The target is a DUF6299 domain-containing protein from an unclassified Streptomyces.

Target sequence: MPLRPVLGALGAAAAAVLALSTPATAAPDANLTIDQTARLSADGTVTVYGTYRCFDANGLVFVGAAISQDPSATRYGIGGTRAVCDGAYHRWHNSGTVTPNRLTPGPARVEAALVELSSHNGLPLPDIHATRHRDVVLVAD

Starting nanobody, numbered sequentially along the chain: QVQLQESGGGLVQPGGSLRLSCAASGSISSFTYMGWYRQPPGKQREWVATIILFNITAYADSVKGRFAISRDNAKNTVYLQMNDLKPEDTAVYYCNAQRRRRLSWGQGTQVTVSS

Every structure and binding outcome here comes from computation, and nothing has been measured.

## Round 1: Positions 33 and 56

Problem: In the binder, Y33 in CDR1 rests on target P124 and L125, while I56 in CDR2 covers target F62, G64, G80 and V115. What happens with Y to R at position 33 and I to P at position 56?

Solution: Predicted binding is sharply reduced, and the starting design remains the baseline. No reliable binding pose emerges. A charge on a nonpolar patch or a backbone constrained by proline could each be responsible.

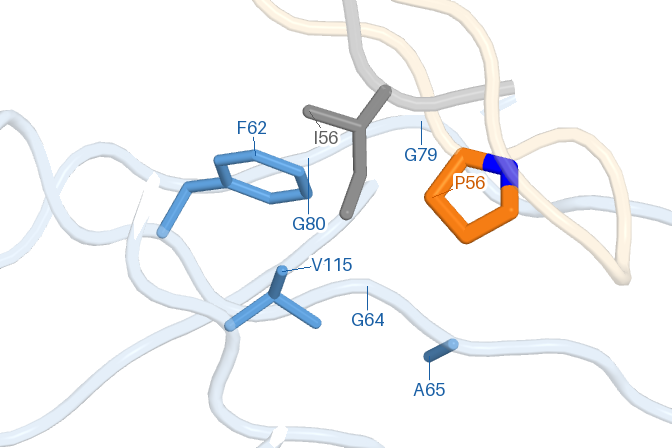
I to P at position 56 near target F62, G64, G80 and V115, with the old side chain gray, the new one orange and target residues blue. Each close-up shows one of several predicted models, with close polar atoms joined by dashes; the text goes by what most predictions agree on, which may be fewer bonds.

## Round 2: Positions 55 and 98

Problem: Binder N55 grazes target G77 and G79, and Q98 in CDR3 just reaches target L125. How do N to D at position 55 and Q to L at position 98 fare?

Solution: Predicted affinity rises, and both mutations enter the baseline. D55 stays peripheral, while L98 settles against target L125. That hydrophobic pairing is a plausible cause, though this round cannot separate the two mutations.

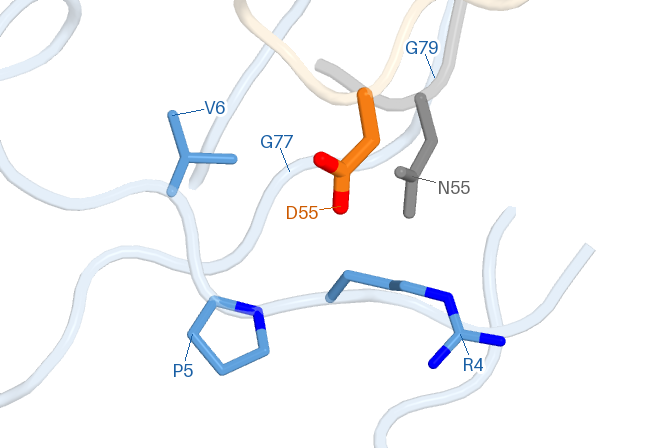
N to D at position 55, with target G77 and G79.

## Round 3: Positions 54 and 96

Problem: Binder F54 lies across target G64, A65, A66, E111, A113 and V115, with a backbone-to-backbone hydrogen bond to target G79. N96 brushes target L123. What about F to W at position 54 and N to W at position 96?

Solution: The pair is predicted to be very damaging and is dropped. W54 keeps the hydrogen bond but loses target E111, W96 meets target L123, and binder I52 loses target P126. Either bulky ring may disturb the fit.

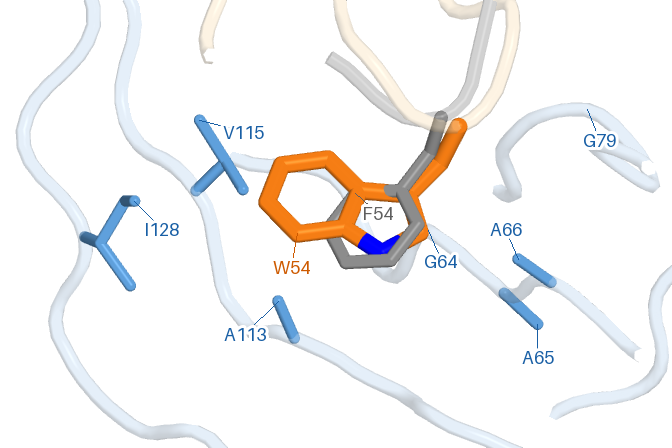
F to W at position 54, with target G64, A65, A66 and A113.

## Round 4: Positions 52 and 53

Problem: In CDR2, I52 contacts target L117 and P126, and L53 contacts target I128. What follows from I to M at position 52 and L to I at position 53?

Solution: The modelled interface improves, and both are kept. M52 adds target F62, and I53 adds target V115. The pose shifts, trading several contacts and bringing framework Y37 onto target P124 and W105 onto target L123. The reshaped hydrophobic pair probably fits the target's strands more closely.

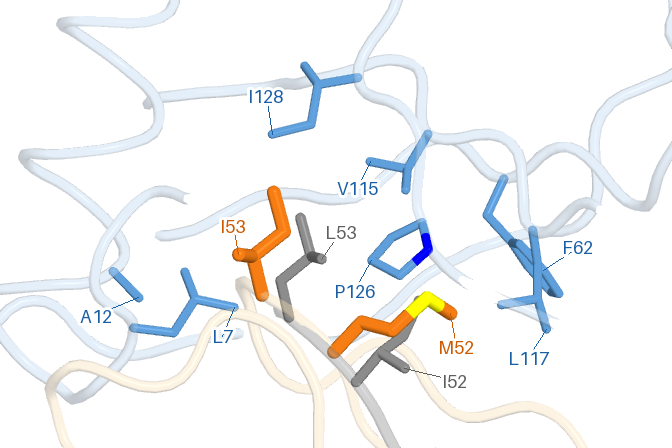
I to M at position 52 and L to I at position 53, with target F62, V115, L117, P126 and I128.

## Round 5: Positions 32 and 54

Problem: Binder T32 skims target P126, while F54 now covers target G64 to A66 and E111 to A113. How does the design respond to T to Q at position 32 and F to H at position 54?

Solution: Predicted affinity falls, so the baseline stands. The binder adopts a different pose, where Q32 has no stable contact and H54 retains only target E111. The more polar histidine may suit this alanine-rich surface poorly, but its effect is not isolated here.

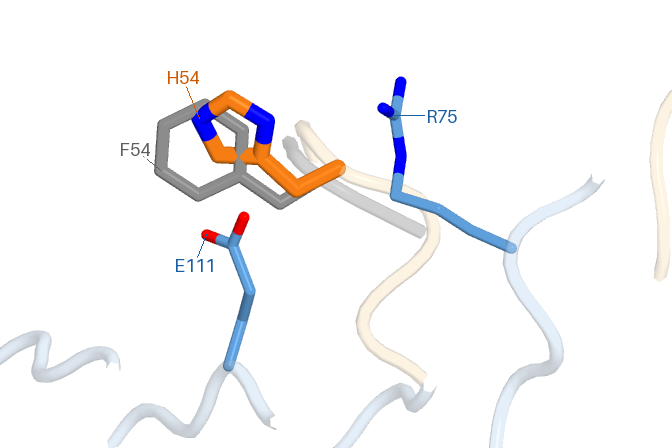
F to H at position 54 near target R75 and E111, with the old binder laid onto the new pose.

## Round 6: Position 33

Problem: Binder Y33 now touches target L125 and P126 and hydrogen-bonds to the backbone of target P124. What does Y to S at position 33 do?

Solution: It is predicted to be advantageous and joins the baseline. S33 keeps only target P126, but the pose shifts so that binder T32 and L98 also press against that proline. A small side chain seems to let its neighbors close in, outweighing the lost hydrogen bond.

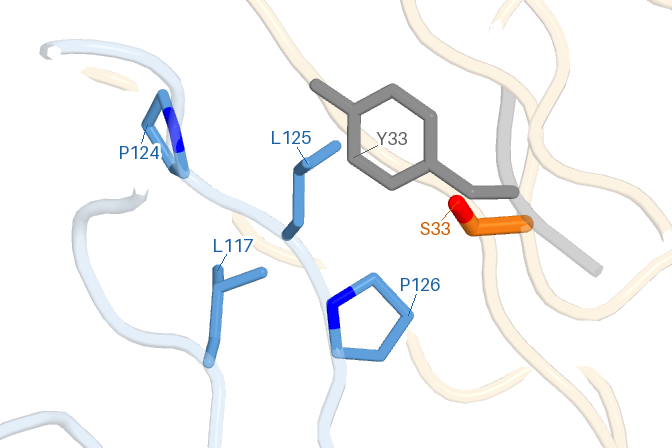
Y to S at position 33, with target P124, L125 and P126.

## Round 7: Positions 33 and 54

Problem: Binder S33 sits against target P126, and F54 against the target's glycine and alanine patch. What comes of S to L at position 33 and F to Y at position 54?

Solution: Predicted binding is reduced, and neither is kept. Y54 gains a hydrogen bond to target E111, and L33 moves to target P124. Meanwhile, binder Y37 and W47 lose that proline, and Y37 also loses target L123. The leucine may be crowding out the framework, although the tyrosine could contribute.

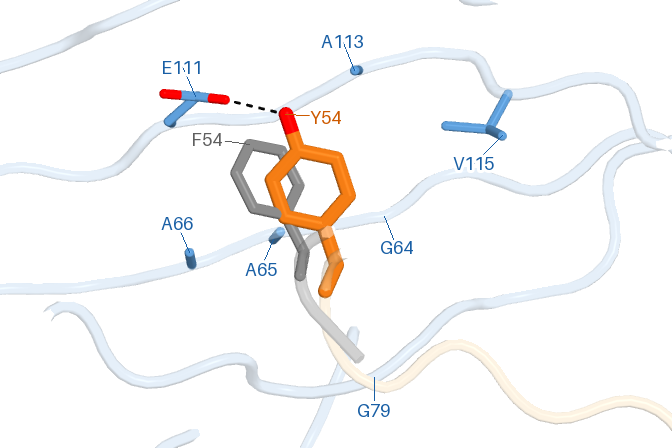
F to Y at position 54, with target A65, A66, G79 and E111.

## Round 8: Position 54

Problem: Binder F54 spans target G64 to A66 and E111 to A113, with its backbone bonded to target G79. What is the effect of F to H at position 54 alone?

Solution: Predicted affinity falls steeply, and phenylalanine stays. H54 holds only target E111, the backbone bond disappears, and binder I56 loses target G80. Glycines and alanines leave a flat, nonpolar surface, which likely favors a phenyl ring over a smaller, polar one.

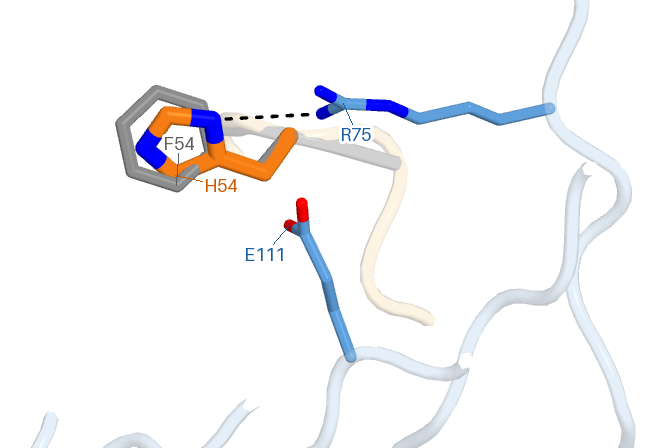
F to H at position 54 beside target R75 and E111, with the old binder superimposed on the new pose.

## Round 9: Positions 56 and 57

Problem: Binder I56 nestles among target F62, G64, G80 and V115, and T57 lightly touches target F62. How do I to Q at position 56 and T to L at position 57 compare?

Solution: The modelled interface deteriorates badly, and both are discarded. In a different pose, Q56 contacts target E111 to A113 and hydrogen-bonds to the backbone of target A112, while L57 meets target G77. These contacts apparently cannot replace the original hydrophobic fit.

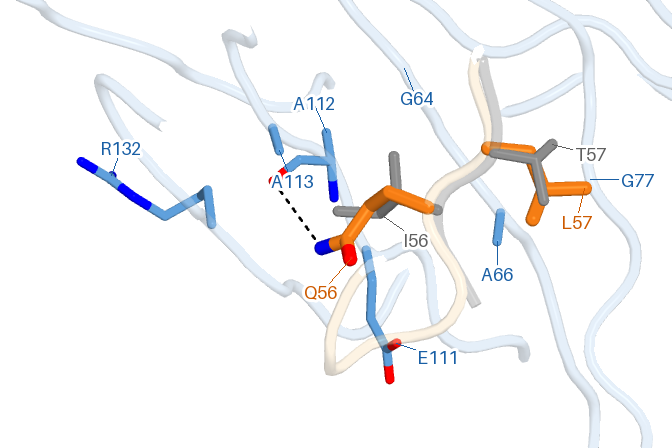
I to Q at position 56 and T to L at position 57 near target G77 and E111 to A113, with the old binder laid onto the new pose.

## Round 10: Position 103

Problem: L103 in CDR3 makes only glancing contact with target L123 and L125. What happens with L to Y at position 103?

Solution: The mutation is predicted to be strongly damaging, so leucine remains. Y103 leans on target L123 and hydrogen-bonds to the backbone of target P124. However, binder S33 and L98 lose target P126, and F54 loses target A112. Accommodating the ring may loosen more valuable packing elsewhere.

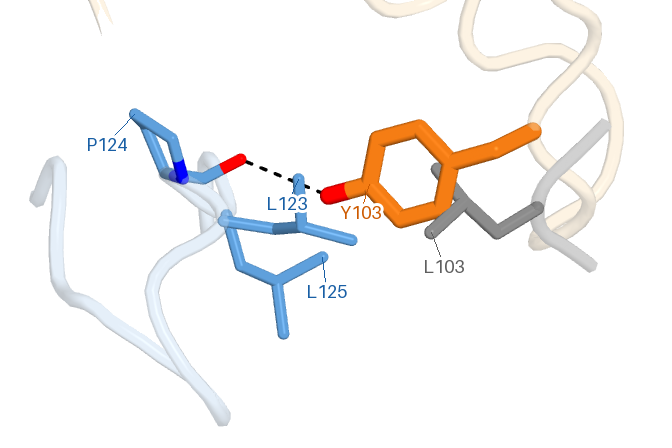
L to Y at position 103, with target L123, P124 and L125.

## Round 11: Position 56

Problem: Binder I56 contacts target F62, G64, G80 and V115. How does I to T at position 56 fare?

Solution: Predicted binding is reduced, and isoleucine stays. T56 keeps target F62 and G80 but loses G64 and V115, and binder I53 also loses target V115. Threonine is branched like isoleucine but shorter and more polar, so it probably fills this site less well.

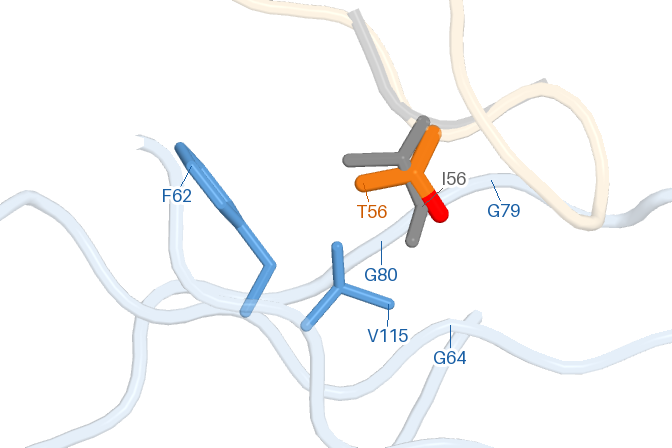
I to T at position 56, with target F62, G64, G80 and V115.

## Round 12: Positions 53 and 98

Problem: Binder I53 rests on target V115 and I128, and L98 on target P126. What results from I to R at position 53 and L to A at position 98?

Solution: Predicted affinity falls, leaving the baseline as it is. R53 forms a salt bridge with target E111, A98 scarcely reaches target L125, and binder T32 loses target P126. The charge pair seems not to repay the hydrophobic packing given up at both positions.

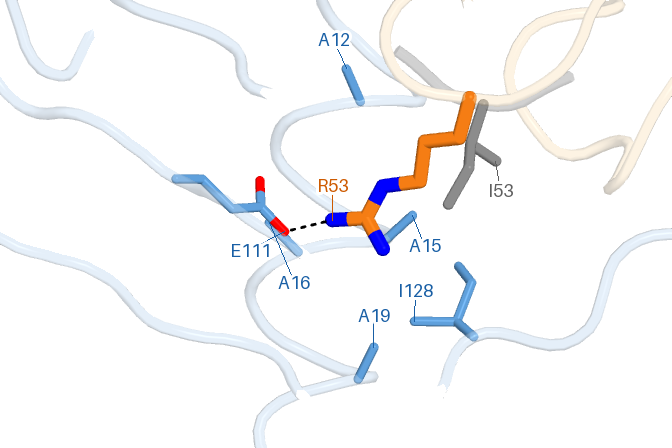
I to R at position 53 near target E111 and I128, with the old binder overlaid on the new pose.

## Round 13: Positions 33 and 50

Problem: Binder S33 touches target P126, while T50 grazes target L117 and P124. What about S to R at position 33 and T to L at position 50?

Solution: Predicted binding is greatly reduced, and the pair is dropped. R33 hydrogen-bonds to the backbone of target P124, and L50 contacts target L117 and P124. As in round 7, framework contacts with target L123 and P124 vanish, suggesting that added bulk here displaces binder Y37 and W47.

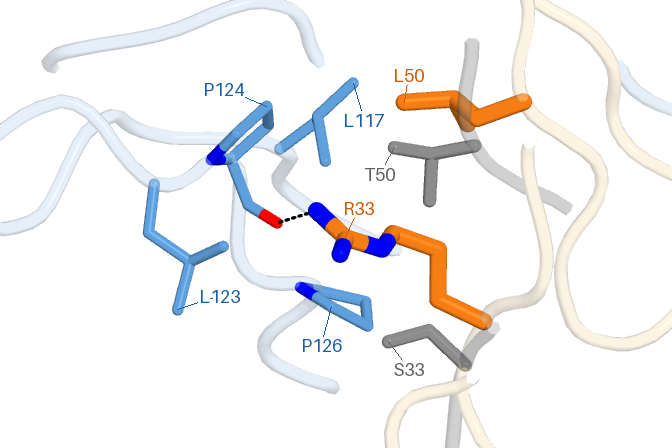
S to R at position 33 and T to L at position 50, with target L117, L123, P124 and P126.

## Round 14: Positions 54 and 56

Problem: Binder F54 covers the target's glycine and alanine patch, and I56 sits beside it on target F62, G64, G80 and V115. What do F to A at position 54 and I to W at position 56 bring?

Solution: The modelled interface deteriorates severely, and neither carries forward. The pose shifts, leaving A54 with faint contacts and no backbone bond, and W56 with just target F62 and G80. Binder M52 loses target L117 and P126. A ring at 56 appears unable to stand in for one at 54.

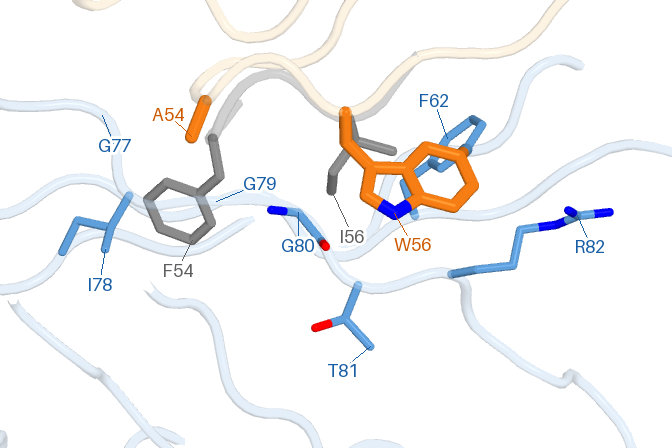
F to A at position 54 and I to W at position 56 near target F62 and G77 to G80, with the old binder laid onto the new pose.

## Round 15: Positions 55 and 98

Problem: Binder D55 brushes target G77 and G79, and L98 lies against target P126. How does the design respond to D to A at position 55 and L to I at position 98?

Solution: Predicted affinity falls sharply, so the baseline holds. A55 contacts target G77, I98 moves to target L125, and binder F54 trades target A112 for V115. Isoleucine's earlier branching may hinder its reach to the proline, but these modest changes do not explain so large a drop.

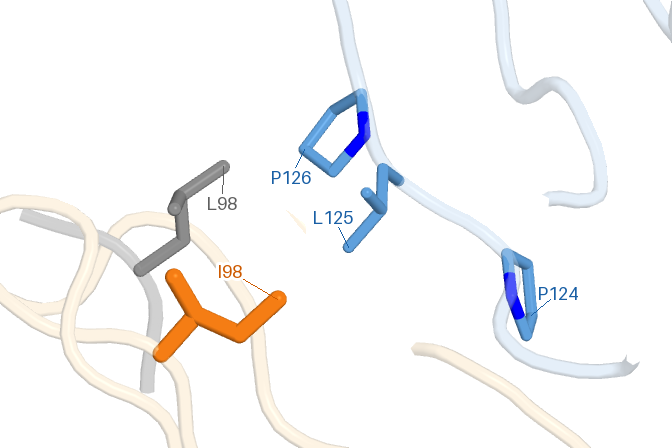
L to I at position 98, with target P124, L125 and P126.

## Round 16: Position 32

Problem: Binder T32 rests against target P126. What does T to Q at position 32 do alone?

Solution: It is predicted to be tolerated, with no clear gain, and threonine stays. Q32 only skims the proline, so this contact seems dispensable. That also points to histidine as the likely cause of the loss in round 5.

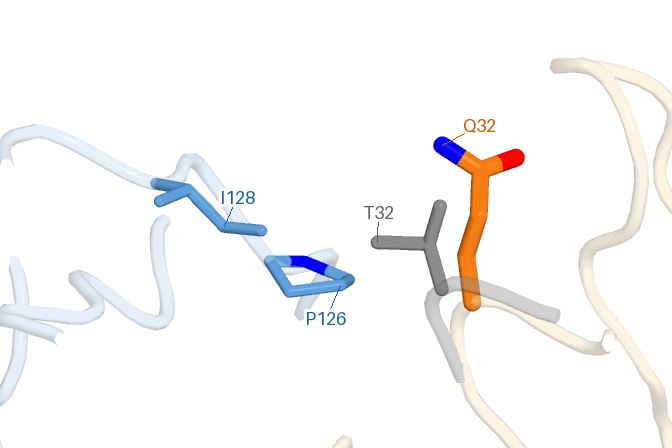
T to Q at position 32, with target P126 and I128.

## Round 17: Position 55

Problem: Binder D55 lightly touches target G77 and G79. What follows from D to N at position 55, restoring the starting residue?

Solution: Predicted binding is essentially unchanged, and the baseline keeps aspartate. N55 makes the same faint contacts. The charge appears unimportant, which suggests that leucine at 98 supplies the gain in round 2.

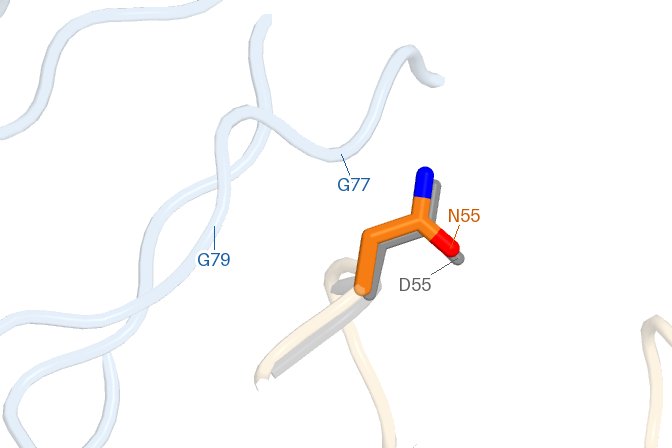
D to N at position 55, with target G77 and G79.

## What the predictions favor

The best design is the baseline from round 6, carrying S33, M52, I53, D55 and L98. Its predicted binding is greatly improved over the start, and its interface is modelled with confidence.

Final sequence: QVQLQESGGGLVQPGGSLRLSCAASGSISSFTSMGWYRQPPGKQREWVATIMIFDITAYADSVKGRFAISRDNAKNTVYLQMNDLKPEDTAVYYCNALRRRRLSWGQGTQVTVSS

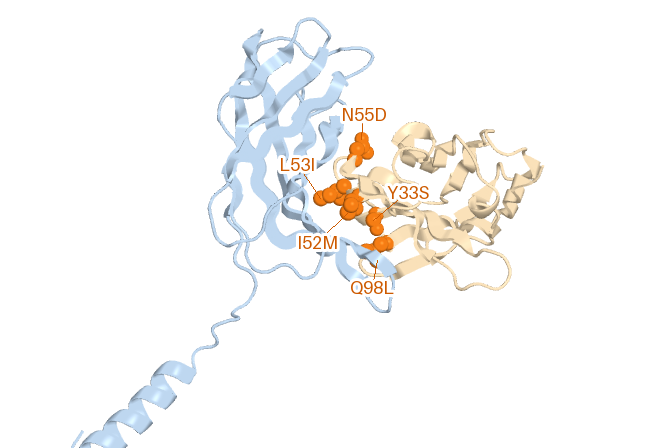
The final complex, with the target pale blue, the binder pale orange and side chains that differ from the start as orange spheres.

The predictions favor a hydrophobic CDR2 laid across the target's strands. Position 54 does best with phenylalanine, covering the flat glycine and alanine patch while its backbone bonds to target G79. Position 56 favors isoleucine against target F62 and V115. Methionine at 52 and isoleucine at 53, favored as a pair, cover adjoining ground out to target L117, P126 and I128.

Along target L123 to P126, the models prefer a small serine at binder position 33 and leucine at 98, with room for framework Y37, W47 and W105 to reach the surface. Binder positions 32 and 55 accept the polar alternatives tried.

The predictions argue against histidine at 54, polar residues at 56 and tyrosine at 103. Paired mutations also cast doubt on larger rings at 54, arginine at 53 and bulk around 33 and 50. On this target, a new hydrogen bond or salt bridge is not expected to pay off when it costs close nonpolar packing.